Mutations in a nanobody directed at a stress-response A/B barrel protein

A lone aspartate is the only acidic residue at this site on the stress-response A/B barrel domain-containing protein from leotiomyceta. It lies in a helix with a proline, a valine, a lysine and an arginine, and the binder is a nanobody (VHH). All structures and binding effects described here are computed, and none is measured.

Target sequence: MASKQIHRVTMFKIPSPVDQKRLIDLYRGLPDRALKDGKRYILSAAVGPTFDDARNQGYTLAAFTMFETEDDMKYYDEQCSEHAEIKKLARSLQIPKPMMVYFQNAL

Starting nanobody sequence: QVQLQESGGGLVQAGGSLRLSCVASGRTSDLDAIVWFRQAPGKERKFVAAIDDEDLYYAESVKGRFTISRDNAKNTVHLQMNSLKPEDTAVYYCHSRNKYSSDQYWGKGTQVTVSS

Here is the predicted structure of the unmutated complex.
Amino acid sequence: MASKQIHRVTMFKIPSPVDQKRLIDLYRGLPDRALKDGKRYILSAAVGPTFDDARNQGYTLAAFTMFETEDDMKYYDEQCSEHAEIKKLARSLQIPKPMMVYFQNAL
Amino acid sequence: QVQLQESGGGLVQAGGSLRLSCVASGRTSDLDAIVWFRQAPGKERKFVAAIDDEDLYYAESVKGRFTISRDNAKNTVHLQMNSLKPEDTAVYYCHSRNKYSSDQYWGKGTQVTVSS
Repeated sequence: MASKQIHRVTMFKIPSPVDQKRLIDLYRGLPDRALKDGKRYILSAAVGPTFDDARNQGYTLAAFTMFETEDDMKYYDEQCSEHAEIKKLARSLQIPKPMMVYFQNAL
Repeated sequence: QVQLQESGGGLVQAGGSLRLSCVASGRTSDLDAIVWFRQAPGKERKFVAAIDDEDLYYAESVKGRFTISRDNAKNTVHLQMNSLKPEDTAVYYCHSRNKYSSDQYWGKGTQVTVSS
């Protein structure tokens, strides 16, 4: 029976591409660097500047992470040192709170 | 502890050129990138160009027409604006951040007006 993986989308309103690049650099290689009990737990990650589109609502950077379980995402939020660095940089930018949603594939 | 001051704005005909300057004073060694924004009347403030150490960044609408450069001896960043268009009309702001804190620094802005 296949596990119901957790899909997480986080979108940021970061006006400066300099700041966007710095945050992107912290996502680079994240599934390889972030460990839970000594093993990889982030199934995949993607991040990138958004294209100019009237529907983007001012969001300039989108990030995606995927986890096997909700417990893994809880670890990402509460204990992962790599994610803590991402959050620290984001707070230092003094931008609006990012929009974050997570879900399981309903298909 | 840091002040940013823009200069070089003015009135110019379409096709003309202007050179803006952003002079940083105070404790400038802790500054992050220097970023130019602009704001047209009734519009949001938008990114124009930035310089961060060796990296240069430009908004798509200004690529090939604007050049950002730094004169470290004078703590000054320049924005050379060529082939100006009426849609470049805006107040231009210089911005930076402290590398180690949340502090942000904005200049007061310099008006650029491009007439047809």

Numbering is sequential along each chain and follows no antibody scheme. Each round mutates the incumbent, the best nanobody so far, and is judged against it.

Round 1. D55W, in CDR2, is predicted to impair binding. D55 has no stable contact with the target, and the tryptophan variant cannot be placed reliably, so the contacts do not explain the loss. The starting design remains the incumbent.

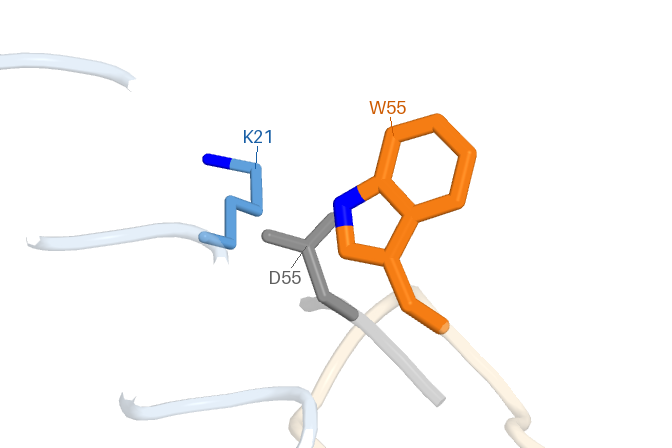
D55W near target K21, with the old side chain in gray, the new one in orange and the target residue in blue. Only one of the repeated predictions is pictured each time, with dashes for its possible hydrogen bonds; only those that persist from model to model count as bonds in the text.

Round 2. D55G gives a poorer predicted binder, also without a dependable model of the complex. Since both the largest and the smallest residue fall short, bulk alone is an unlikely cause. The aspartate, which is kept, may contribute through its charge or its effect on loop shape.

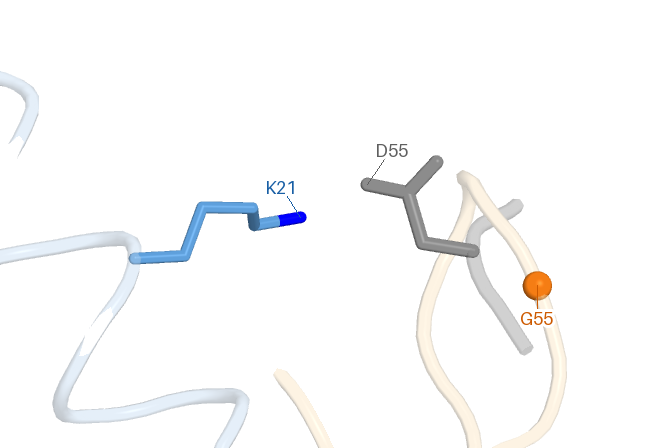
D55G, shown with target K21.

Round 3. Y57N, in CDR2, is expected to reduce affinity and is set aside. The tyrosine rests against target P17 and V18, whereas the variant's position on the target is uncertain. A short, polar asparagine probably cannot cover these nonpolar side chains as an aromatic ring does.

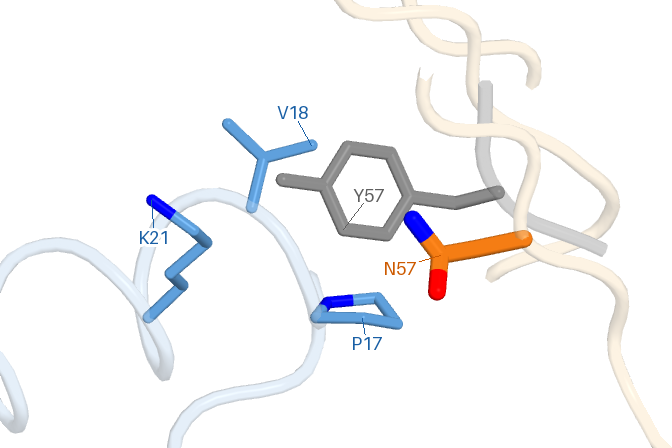
Y57N beside target P17, V18 and K21.

Round 4. With R97M in CDR3, the nanobody is predicted to bind more weakly. R97 forms a salt bridge with target D19 and lies against target L93. The variant has no trustworthy binding geometry, but methionine cannot supply the ion pair, a plausible reason for the loss. Arginine stays.

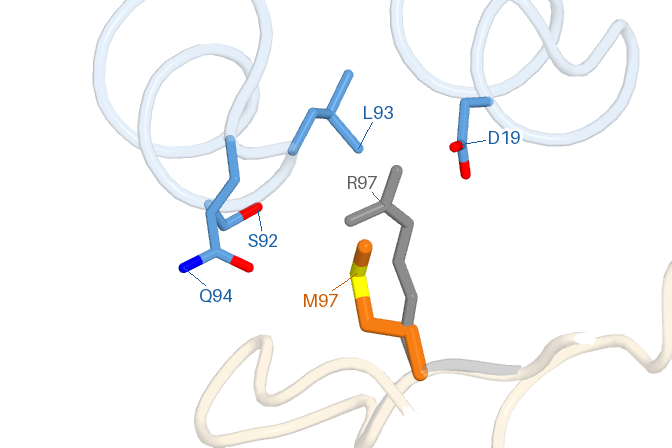
R97M overlaid on the earlier design's pose, with target D19, S92, L93 and Q94.

Round 5. D32Y+R97E+S102I is a poorer predicted binder, and none of its mutations is kept. In the incumbent, D32 of CDR1 pairs with target R22 while sitting near the like-charged D19, and S102 of CDR3 only grazes target S92 and Q94. Glutamate at 97 would replace attraction to D19 with repulsion, but the variant is not reliably placed and no single mutation can be blamed.

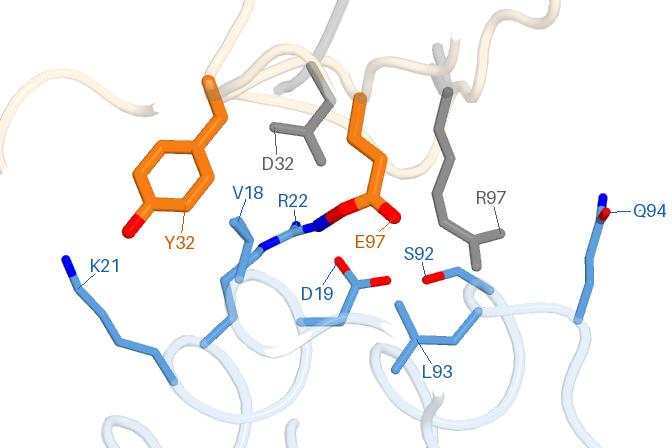
D32Y and R97E among target V18, D19, K21, R22, S92, L93 and Q94.

Round 6. D32V is predicted to improve binding and is carried forward. Valine makes van der Waals contact with target R22 in place of the salt bridge, and the nanobody's D52 also loses its bridge to R22. Relief of repulsion from target D19 may outweigh those losses, at least in this sequence background.

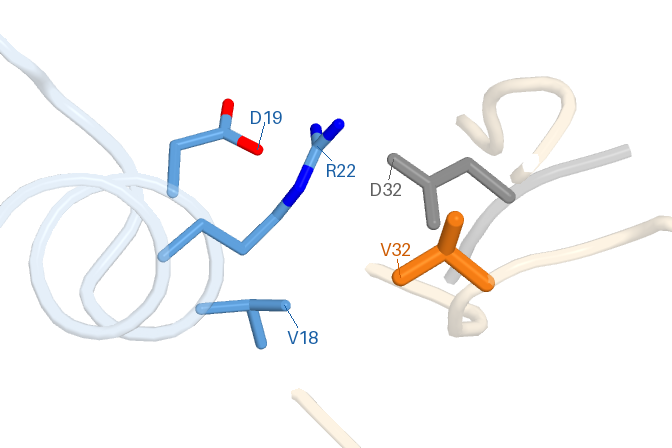
D32V with target V18, D19 and R22.

Round 7. S29F, in CDR1, leaves predicted binding essentially unchanged. Neither serine nor phenylalanine engages the target consistently, so the added ring appears to have nothing to cover. The D32V design remains the incumbent.

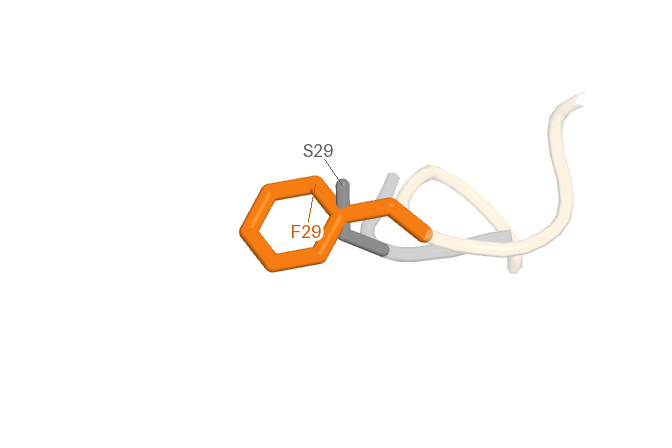
S29F, with no target residue near enough to draw.

Round 8. R97K is expected to reduce affinity sharply and is discarded. Although close to the positive target R22, R97 bridges to D19, lies against D19 and L93, and hydrogen bonds to the backbone of target S92. Lysine keeps the charge yet yields no convincing complex, suggesting that arginine's reach and flat, hydrogen-bonding guanidinium group matter too.

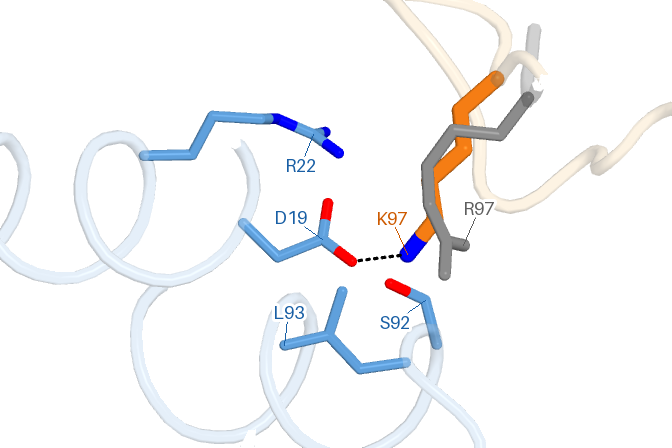
R97K alongside target D19, R22, S92 and L93.

Round 9. D52T+Y57W+Q104S is predicted to bind more tightly and becomes the incumbent. In CDR2, T52 preserves the contact with target V18, while W57 covers P17 and V18 and extends to K21. In CDR3, S104 retains the hydrogen bond to target Q94, and the nanobody's S102 gains a backbone hydrogen bond to that residue. A broader ring and less charge beside V18 would both suit this nonpolar patch, but the individual contributions cannot be separated.

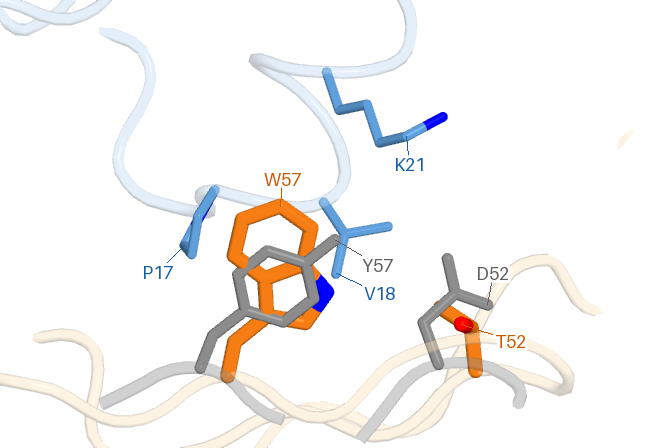
D52T and Y57W with target P17, V18 and K21.

Round 10. A33G, in CDR1, yields a better predicted binder and is retained. The alanine's contact with target V18 disappears, as does the hydrogen bond from S104 to target Q94, but the nanobody's V32 and V35 now both meet V18. Removing the methyl group may let V18 settle among these larger nonpolar neighbors.

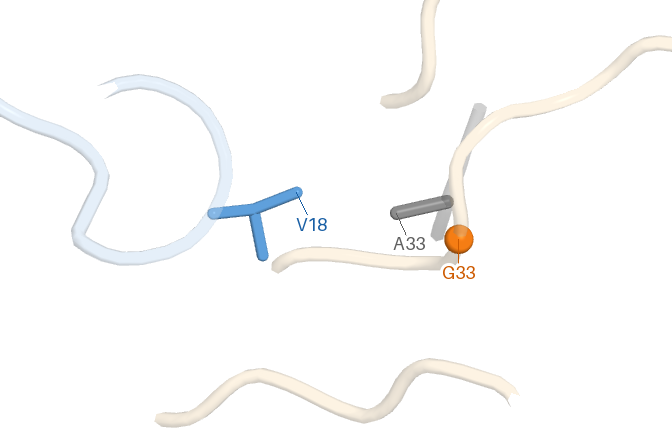
A33G next to target V18.

Round 11. A50M, in CDR2, is predicted to impair binding severely. A50 just brushes target V18, and no reliable arrangement emerges with methionine. The light contact probably does not signal enough room for a long side chain, and alanine stays.

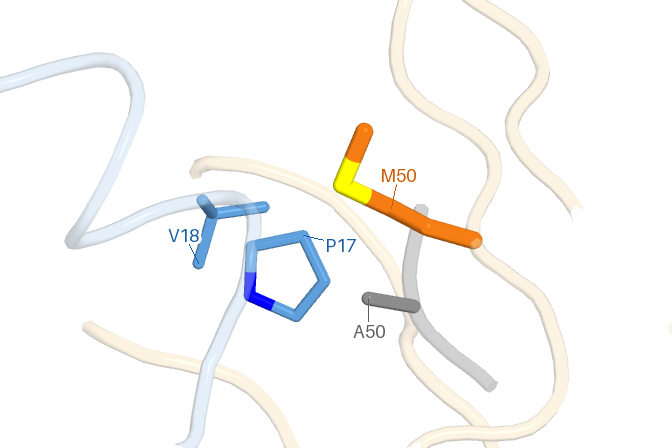
A50M with target P17 and V18.

Round 12. The T52R variant is predicted to bind far more weakly and is dropped. Threonine sits against target V18, while the arginine variant's placement is unresolved. A long cation may crowd that valine and be repelled by target R22, problems that neither threonine nor the original aspartate would pose.

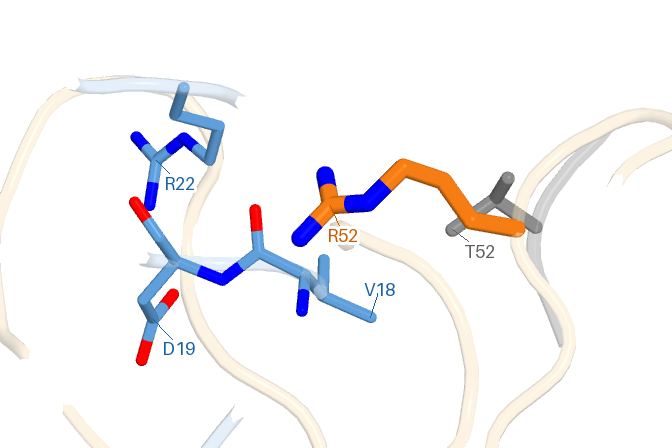
T52R superimposed on the earlier design's pose, with target V18, D19 and R22.

Round 13. R97D is a much poorer predicted binder, leaving the incumbent in place. Aspartate forms a salt bridge with target R22 but puts a negative charge near D19 and gives up arginine's contacts with S92 and L93. The nanobody's K99 also loses its backbone hydrogen bond to R22. The new ion pair appears insufficient to compensate.

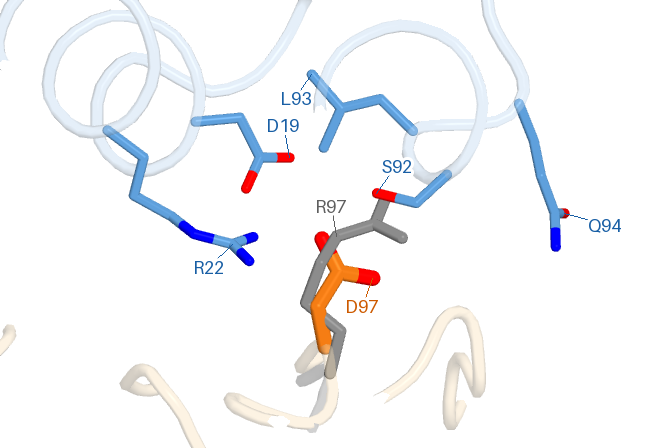
R97D amid target D19, R22, S92, L93 and Q94.

Round 14. E54G, in CDR2, has little effect on expected affinity and is not adopted. The glutamate's salt bridge with target K21 vanishes, and glycine makes no lasting contact. That bridge may be worth little, as is common for ion pairs that compete with water.

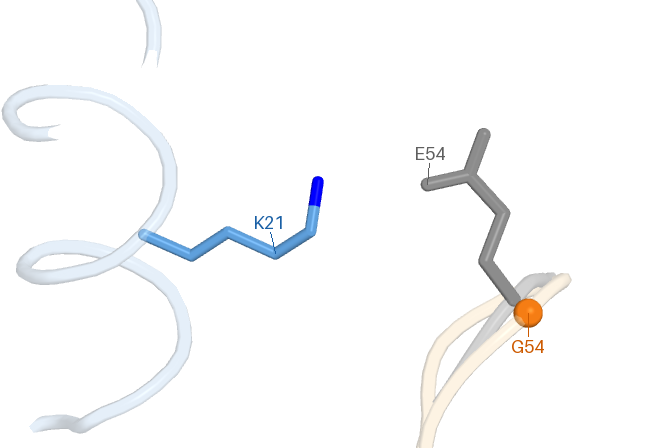
E54G near target K21.

Round 15. R97T is expected to reduce affinity greatly. Threonine only skims target D19 and R22, forfeiting the salt bridge and the contacts with S92 and L93. Elsewhere, framework F37 meets target S16 and the nanobody's S102 hydrogen bonds to S92, but these gains apparently cannot replace the arginine, which is kept.

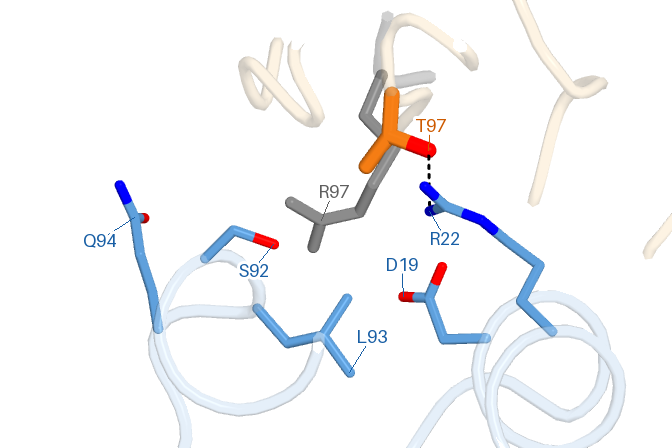
R97T with target D19, R22, S92, L93 and Q94.

Round 16. V32D, which restores the starting residue, is expected to enhance affinity and is accepted. Valine's contacts with target V18 and R22 are lost, and the aspartate lies near the like-charged D19, so its own contacts do not explain the gain. The nanobody's R97, however, acquires hydrogen bonds to target Q94 and the L93 backbone and is no longer close to R22, while F37 meets target S16. Taken with round 6, this suggests that the preference at 32 depends on the mutations acquired in between.

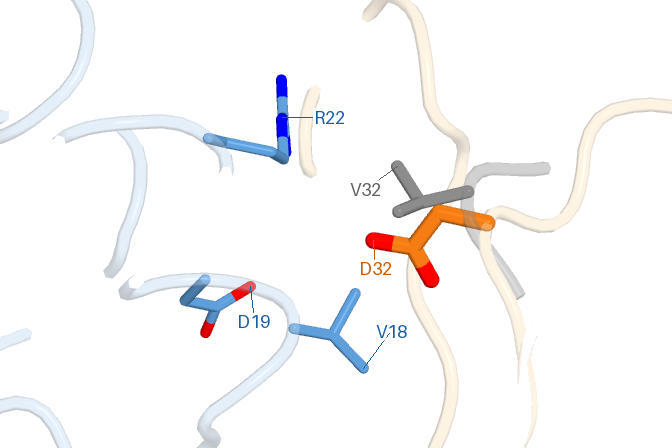
V32D beside target V18, D19 and R22.

The best design overall is that of round 16. It differs from the start by A33G+D52T+Y57W+Q104S and is predicted to bind far more tightly, with a confidently modelled interface.

Final nanobody sequence: QVQLQESGGGLVQAGGSLRLSCVASGRTSDLDGIVWFRQAPGKERKFVAAITDEDLWYAESVKGRFTISRDNAKNTVHLQMNSLKPEDTAVYYCHSRNKYSSDSYWGKGTQVTVSS

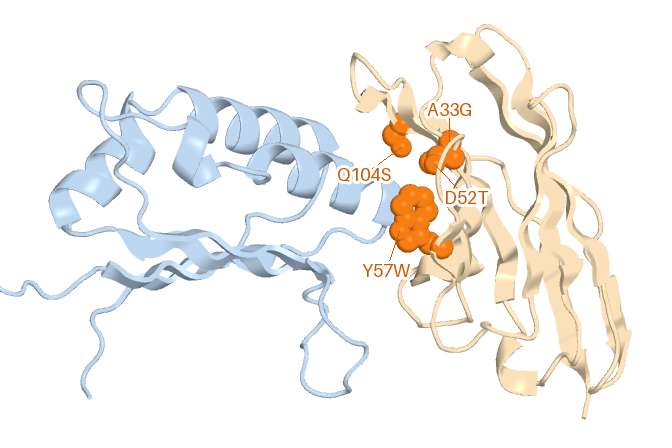
The whole final complex, with the target in pale blue, the nanobody in pale orange and side chains that differ from the start as orange spheres.

The predictions favor, most clearly, arginine at nanobody position 97, where it pairs with target D19 and reaches L93 and Q94. Every replacement tried alone is a poorer predicted binder, including lysine. Nearby, K99 and S102 of CDR3 add hydrogen bonds to target R22, and S102 also bonds to S92.

They also favor a close, largely nonpolar fit around target P17 and V18. This comes from an aromatic ring at nanobody position 57 and compact residues at 33, 50 and 52, supported by V35 and framework F47, with F37 against target P15 and S16. Aspartate is preferred at 55, the choice at 32 depends on context, and the changes tried at 29 and 54 make little difference. The predictions argue against long side chains at 50 or 52, a small polar residue at 57, and any loss of R97.